The target is a CSN8/PSMD8/EIF3K domain-containing protein from Mesangiospermae, the large group that holds most flowering plants; the sequence shown may be one domain of it. Domains of this family occur in subunits of the COP9 signalosome, the proteasome lid and the translation factor eIF3.

Target sequence: MGREITNSAAAANQKQQSTTSYTVEQLVAVNPYNPDILPDLENYVNEQVSTQTYSLNANLCLLRLYQVEPDRMSTKIVARILIKALMAIPAPDFSLCLFLIPERVQMEEQFKTLIVLSHYLETARFRQFWDEAAKSRHILEVVPGFEQAIQAYAVHVLSLTYQKVASP

The binder is a minibinder, a small helical protein of 63 residues. Starting design: MSAAEQLAQEVVDIFQPGNFSPEEAEELFRIVRELLGPSFMDELARALADDPELMREYRKAFQ

Here is the predicted structure of the unmutated complex.
């Protein structure tokens, strides 16, 4: 790595940054089956968590790469993907992601918990959802804004249901 | 205003005075508690503390 400190290295860094400044979305578009973009996709998941953004397409791409190279799977990253997908309700994103995850991995306690949470939301069992979420805070806390996302959905549903006071 | 405060204010806006009978407000508050969970109720209580007219109108629902 120190071999690039010359004037040629400075120019190469500028060109390399220009050629390596492709967005993750561009990397996915060019070749979604390229295993070399796996680290970029993992970093992008962590960026989505820290900046509270979300890209289902990039996350599905990463899960598909994990299917092809299962020895490279990070269950920490998979958990973050699933929690973000759950926050996207009412979109079916959690089920889409779950389909790409091996059954052996789904049987791990953290993933069984996330599956239970998704089921409570799908069946509108919010009391059970909040009870389970409270027990599972250690799993959910890695993704900031999880509770607020579910609450925002619930408030939206309430607002639509009780809009009978639309005037002033 | 934080995201939590903003959501609580949206719920407070649903409870505008005169919009619900006491029985309707009680049922709505129970639904709010169920859908939004116990941690939200603390933020809702803070938002209601700034609206004493609303609190008086729906006192039973808030307990």
């Amino acid at each position: 790595m120190g071999r690039e400190i010359t004037n040629s290295a400075a120019a190469a860094n500028q060109k390399q940054q220009s050629t390596t400044s492709y967005t993750v979305e561009q990397l996915v578009a060019v070749n979604p089956y390229n295993p070399d973009i796996l680290p970029d996709l993992e970093n992008y998941v962590n960026e989505q968590v820290s900046t509270q953004t979300y890209s289902l397409n990039a996350n599905l791409c990463l899960l598909r790469l994990y299917q092809v190279e299962p020895d490279r799977m990070s269950t920490k990253i998979v958990a973050r993907i699933l929690i973000k997908a759950l926050m996207a309700i009412p979109a079916p994103d959690f089920s889409l992601c779950l389909f790409l995850i091996p059954e052996r991995v789904q049987m791990e306690e953290q993933f069984k918990t996330l599956i239970v949470l998704s089921h409570y939301l799908e069946t509108a069992r919010f009391r059970q959802f909040w009870d389970e979420a409270a027990k599972s805070r250690h799993i959910l806390e890695v993704v900031p804004g999880f509770e607020q996302a579910i609450q925002a959905y619930a408030v939206h549903v309430l607002s639509l249901t009780y809009q009978k006071v639309a005037s002033p | 205003m934080s995201a939590a405060e903003q959501l609580a204010q949206e719920v407070v806006d649903i409870f505008q005075p005169g919009n619900f009978s006491p029985e309707e407000a009680e049922e709505l508050f129970r639904i709010v508690r169920e859908l939004l969970g116990p941690s939200f109720m603390d933020e809702l209580a803070r938002a209601l503390a700034d609206d004493p007219e609303l609190m008086r109108e729906y006192r039973k629902a808030f307990q």

Everything below, structures and outcomes alike, is computed by a structure prediction model rather than measured, and real binding may differ.

The site lies on helices of the target. One part holds F126, R127 and W130; the other runs from E147 through Q148, Q151, A152, A154, V155, L158 and S159 to Y162. It is mostly nonpolar, with an acidic residue at one end, a basic one at the side and glutamines between. In the starting model, helix 1 of the binder lays L7, E10, V11 and I14 along Q151, A152, V155 and L158. Helix 2 brings L28 to Y162, E34 to R127, and L35 and L36 to the nonpolar middle, where their backbones also hydrogen-bond to W130 and Q151 respectively. F20, in the loop between these helices, rests on Y162 and K164. At the start of helix 3, S39 hydrogen-bonds to E147 and F40 lies against Q151.

The first variant carries two replacements, A to T at position 4 and F to Y at position 20. A4, on helix 1, has no steady contact with the target, while F20 sits in the loop against the target's Y162 and K164. The pair is predicted to be helpful, and it becomes the working design. T4 now brushes Q148 and Q151, and the side chain of Y20 hydrogen-bonds to the backbone of Y162. The likely reason is that Y keeps the aromatic ring of F and adds a hydroxyl that can form such a bond, though A4T may also contribute.

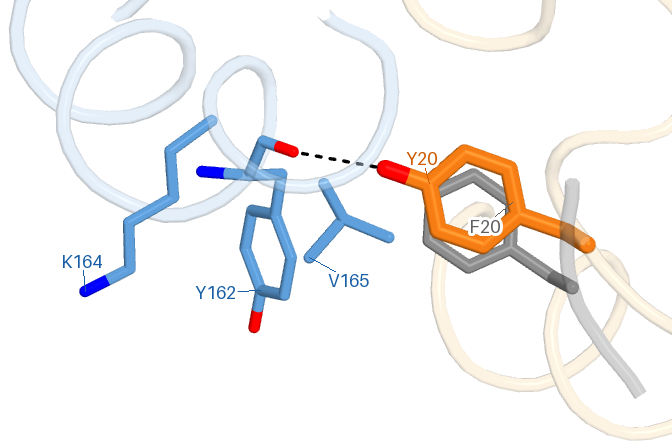
F to Y at position 20, with the old side chain gray, the new one orange and the target's Y162, K164 and V165 blue. Here and below, any dashes link polar atoms that lie close in one sampled model; the text goes by what most predictions agree on, which may be fewer bonds.

The second variant changes T to I at position 4, Y back to F at position 20, and L to V at position 36. T4 touches Q148 and Q151 only lightly, Y20 holds its hydrogen bond to Y162, and L36, on helix 2, covers Q151, A154 and V155. The modelled interface deteriorates sharply, and the working design stays as it was. The model no longer settles on a placement for the binder, so there are no new contacts to read. One possible factor is that V is smaller than L and fills less of the nonpolar middle, but the three replacements are not separated.

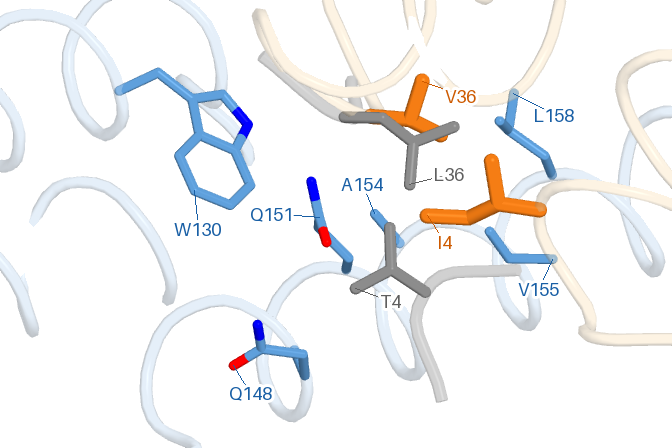
L to V at position 36 and T to I at position 4, near the target's W130, Q148, Q151, A154, V155 and L158.

Next come A to L at position 3, E to R at position 34 and G to L at position 37. A3 has no steady contact, E34 lies against the target's R127, and G37, in the loop after helix 2, just reaches W130. By the model, this variant is far less likely to bind, and it is set aside. Its placement is too uncertain to show contacts. Swapping an acidic side chain for a basic one beside R127 probably replaces attraction with repulsion, although L3 and L37 could also be at fault.

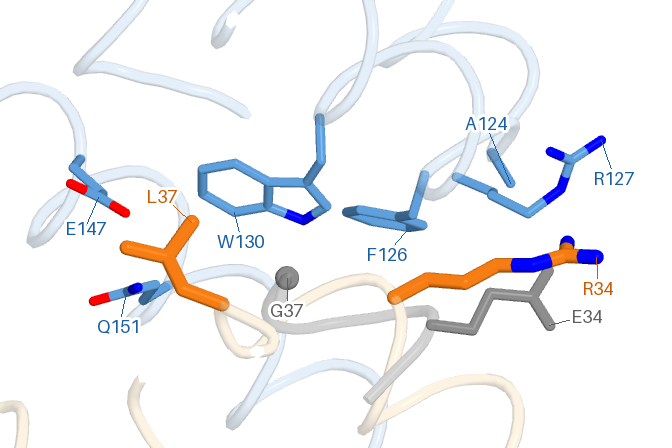
E to R at position 34 and G to L at position 37, laid onto the earlier design's pose, with the target's A124, F126, R127, W130, E147 and Q151.

Another variant combines I to V at position 31, S to G at position 39 and E to N at position 57. I31, on helix 2, rests on the target's Y162; S39 hydrogen-bonds to E147; E57, on helix 4, is away from the target. This variant ranks higher and becomes the working design. V31 keeps the contact with Y162, but G39 has no side chain to bond with E147, and E34 loosens its hold on R127. The contacts therefore do not explain the gain; they suggest only that the S39 bond is dispensable in this setting.

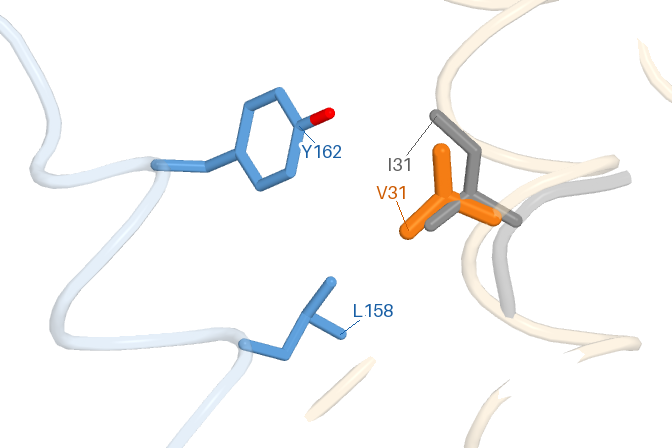
I to V at position 31, beside the target's L158 and Y162.

Two leucines then become phenylalanines: L to F at position 7 and L to F at position 28. L7, on helix 1, packs against Q151, A152 and V155, and L28, on helix 2, against Y162. The pair is predicted to be strongly harmful, so the working design is unchanged. No dependable placement emerges. F is bulkier than L, and one or both rings may be too large for the space, but the variant cannot say which.

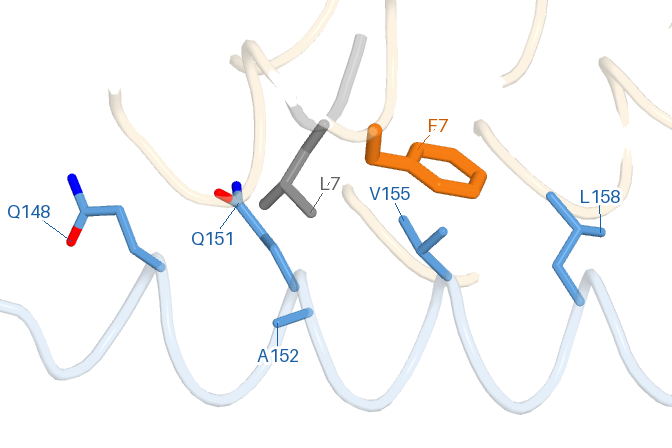
L to F at position 7, laid onto the earlier design's pose, with the target's Q148, Q151, A152, V155 and L158.

In the following variant, V becomes F at position 11 and G becomes A at position 37. V11 faces L158 from helix 1, and G37 makes slight contact with W130. The variant ranks lower and is not carried forward. A37 does gain contact with W130 and Q151, and A3 with Q148. Yet F11 moves to V155, I14 trades L158 for Q163, and L7 loses V155. The larger ring at position 11 may be what disturbs the nonpolar contacts of helix 1, with the part played by A37 left open.

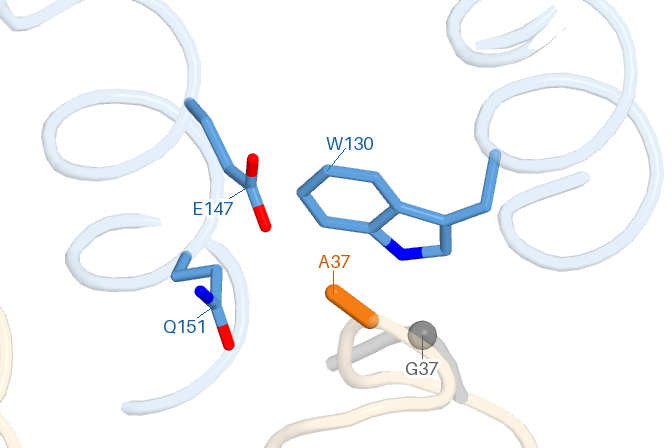
G to A at position 37, with the target's W130, E147 and Q151.

L to T at position 7 comes with N to S at position 19 and G to L at position 37. L7 packs on Q151, A152 and V155; N19, in the first loop, grazes V165; G37 grazes W130. The modelled interface falls apart, a large loss, and the working design stands. With no reliable placement, there is nothing to compare residue by residue. T is smaller and more polar than L, a poor match for A152 and V155, but L37 was also present in an earlier variant that failed in the same way.

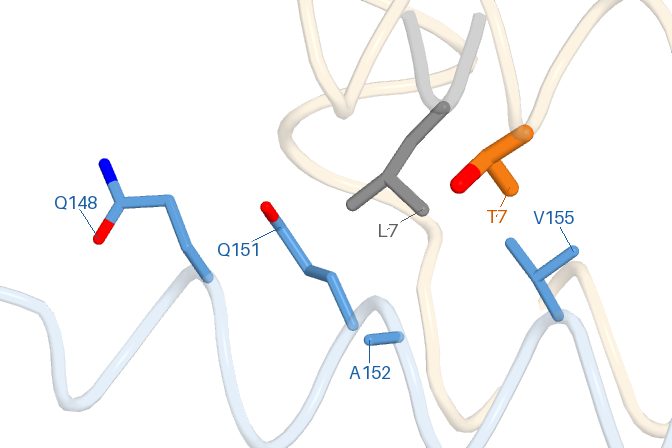
L to T at position 7, laid onto the earlier design's pose, with the target's Q148, Q151, A152 and V155.

A further variant makes T to Q at position 4 and L to H at position 7. T4 lightly touches Q148 and Q151, while L7 covers Q151, A152 and V155. The model expects this to be harmful, and the replacements are dropped. Q4 takes a firmer contact with Q148, but H7 keeps only A152 and V155. The likely cost is a polar ring where a nonpolar side chain had been, though Q4 is not excluded.

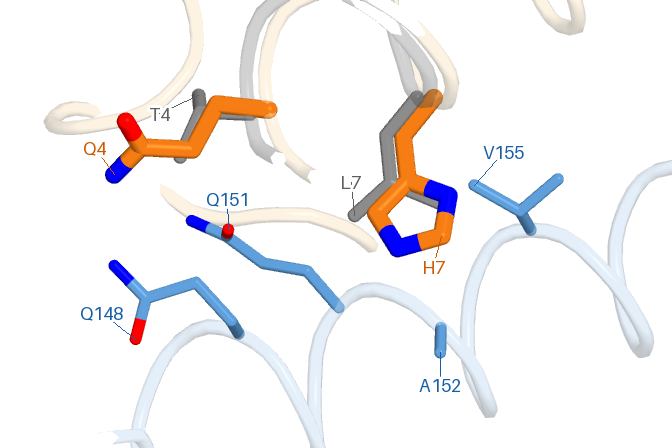
L to H at position 7 and T to Q at position 4, with the target's Q148, Q151, A152 and V155.

E to V at position 10 is joined by L to A at position 28. E10 meets V155 only marginally from helix 1, and L28 packs on Y162. This variant is much less likely to bind, by the model, and the working design remains. Its pose is unresolved. A is much smaller than L and would leave Y162 less covered, which may account for part of the loss; the effect of V10 is unknown.

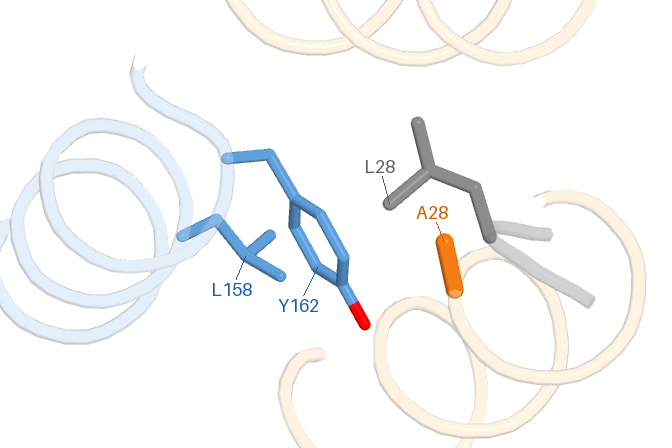
L to A at position 28, near the target's L158 and Y162.

Position 34 changes from E to R again, this time with G to S at position 37. E34 now has light contact with F126, R127 and W130, and G37 is still close to W130. The pair is predicted to be severely harmful and is not kept. Once more the binder finds no settled position. A basic side chain near the basic R127 is again a plausible cause, but position 37 changes in both variants that carry R34, so the charge is never tested alone.

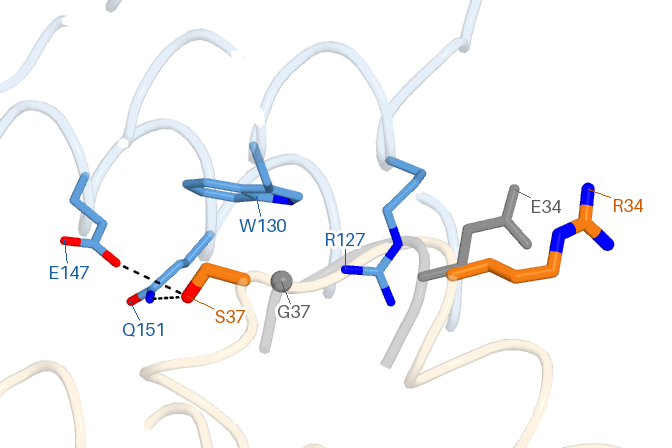
G to S at position 37 and E to R at position 34, with the target's R127, W130, E147 and Q151.

Here I becomes Y at position 14 and F becomes L at position 40. I14 packs on L158 from helix 1, and F40 on Q151 from helix 3. The variant ranks far lower, leaving the working design in place. No trustworthy contacts remain to examine. Y is larger and more polar than I, which may not suit the neighborhood of L158, but the loss of the ring at position 40 could matter as much.

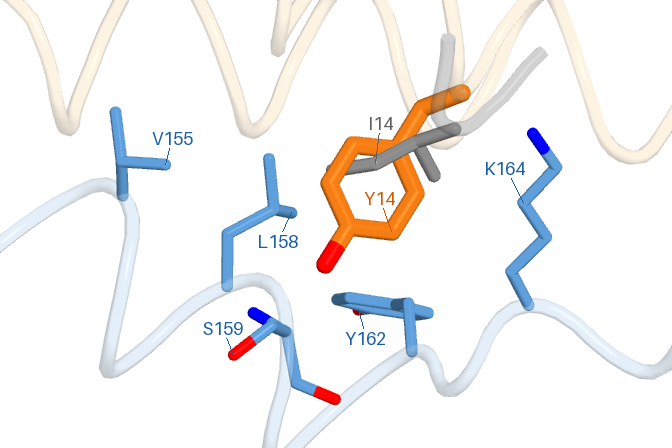
I to Y at position 14, with the target's V155, L158, S159, Y162 and K164.

Three replacements follow: A to P at position 3, Y to I at position 20 and L to I at position 35. A3 skims Q148, Y20 hydrogen-bonds to the backbone of Y162, and L35 packs on F126 and L158 while its backbone bonds to W130. The modelled interface deteriorates, and nothing is carried forward. P3 loses Q148; I20 packs on Y162 but cannot form the hydrogen bond; I35 keeps F126 and the backbone bond, exchanging L158 for A154. The missing hydroxyl at position 20 is a reasonable suspect among the three.

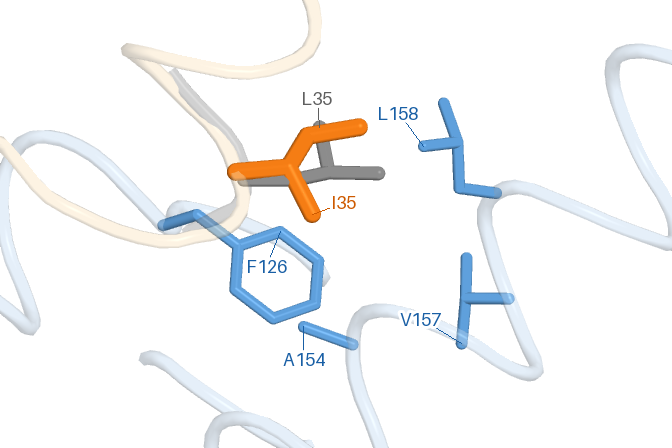
L to I at position 35, with the target's F126, A154, V157 and L158.

L to V at position 7 is paired with P to S at position 38. L7 holds Q151, A152 and V155; P38, at the start of helix 3, has a glancing contact with W130. The outcome is a large predicted loss, and the working design does not change. V7 only grazes Q151 and V155, S38 has no steady contact, and Y20 adds packing on K164 that does not compensate. V is shorter than L, so it probably covers this patch less well, although S38 may share the blame.

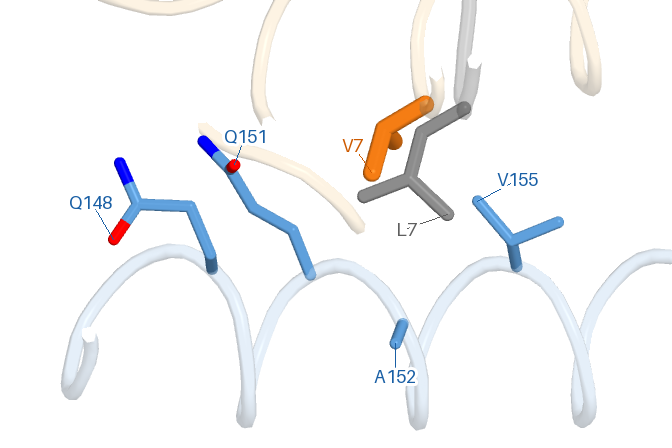
L to V at position 7, with the target's Q148, Q151, A152 and V155.

L to I at position 35 returns, now beside A to I at position 3. A3 has its faint contact with Q148, and L35 its packing on F126 and L158 plus the backbone bond to W130. The pair looks harmless: the ranking hardly moves, and without a gain the working design is kept. I35 again swaps L158 for A154, I3 has no steady contact, and E34 forms a salt bridge with R127. L and I are similar in size and equally nonpolar, which may be why the exchange is tolerated.

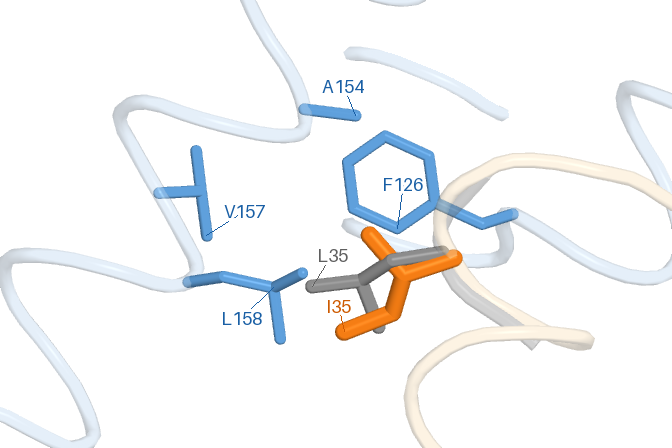
L to I at position 35, paired with I at position 3, near the target's F126, A154, V157 and L158.

Position 3 changes from A to V, together with P to A at position 17. A3 barely meets Q148, and P17, at the end of helix 1, does not touch the target. The variant is predicted to be helpful and becomes the working design. V3 packs on Q148, and I14 adds S159 to its contacts. V offers more nonpolar surface than A, but the larger I made no steady contact here, so size alone is not the rule; P17A may also contribute.

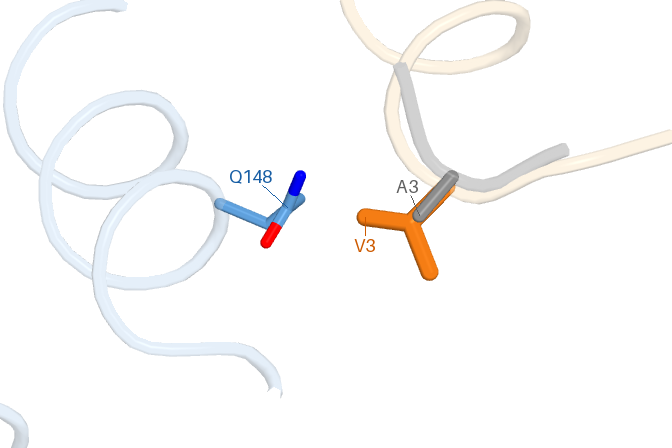
A to V at position 3, beside the target's Q148.

One more variant sets L to F at position 28 and L to Y at position 36. L28 packs on Y162; L36 packs on Q151, A154 and V155, with its backbone bonded to Q151. The model ranks it far lower, and the working design is retained. The binder's placement is again undefined. Both new side chains are larger than L, so crowding is a fair inference, but not one that can be pinned to either position.

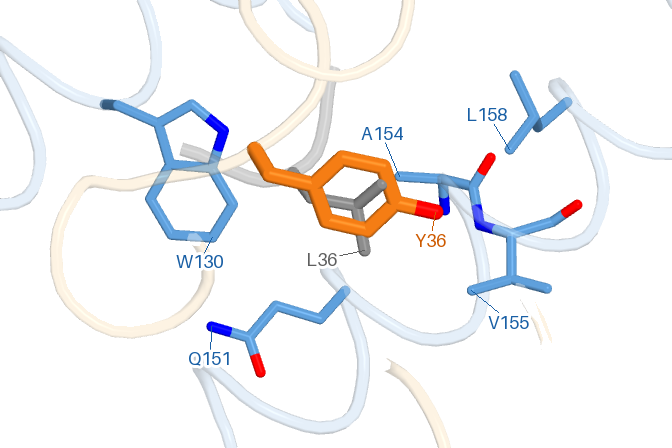
L to Y at position 36, with the target's W130, Q151, A154, V155 and L158.

The working design at this point is the best of the series, ranked far above the starting design. It carries A3V, A4T, P17A, F20Y, I31V, S39G and E57N. Best design: MSVTEQLAQEVVDIFQAGNYSPEEAEELFRVVRELLGPGFMDELARALADDPELMRNYRKAFQ

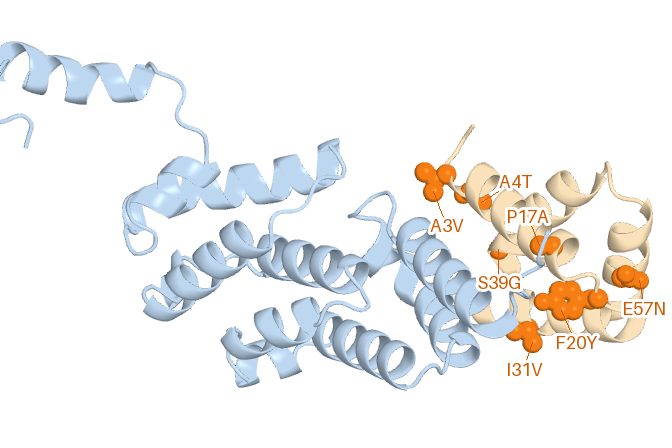
The whole complex, with the target pale blue, the binder pale orange and the side chains that differ from the starting design shown as orange spheres.

What this target wants, according to the predictions, is a closely fitted nonpolar face with a few polar contacts at its edges. L7, L28 and L36 carry much of it, against Q151, A152, A154, V155 and Y162. Every replacement tried at these three positions, larger or smaller, comes with a loss, so the predictions favor keeping L, with the caution that each was tested alongside other changes. V11 and I14 cover L158, and aromatic replacements there also accompany losses. Position 35 is more forgiving: L and I both keep F126 and the backbone bond to W130.

At the edges, position 20 favors Y, whose ring and hydroxyl together serve Y162 better than F or I appears to. Position 34 favors an acidic side chain facing R127, and a basic one is best avoided. G37 is worth leaving alone, since A, S and L all appear only in variants that rank lower, never in isolation. V at position 3 looks useful against Q148, and V at position 31 holds Y162 as I does. A hydrogen bond to E147 from position 39 seems unnecessary. The broader lesson is that added bulk or an added contact is no guarantee of a better interface; in these predictions, fit along the nonpolar middle counts for more.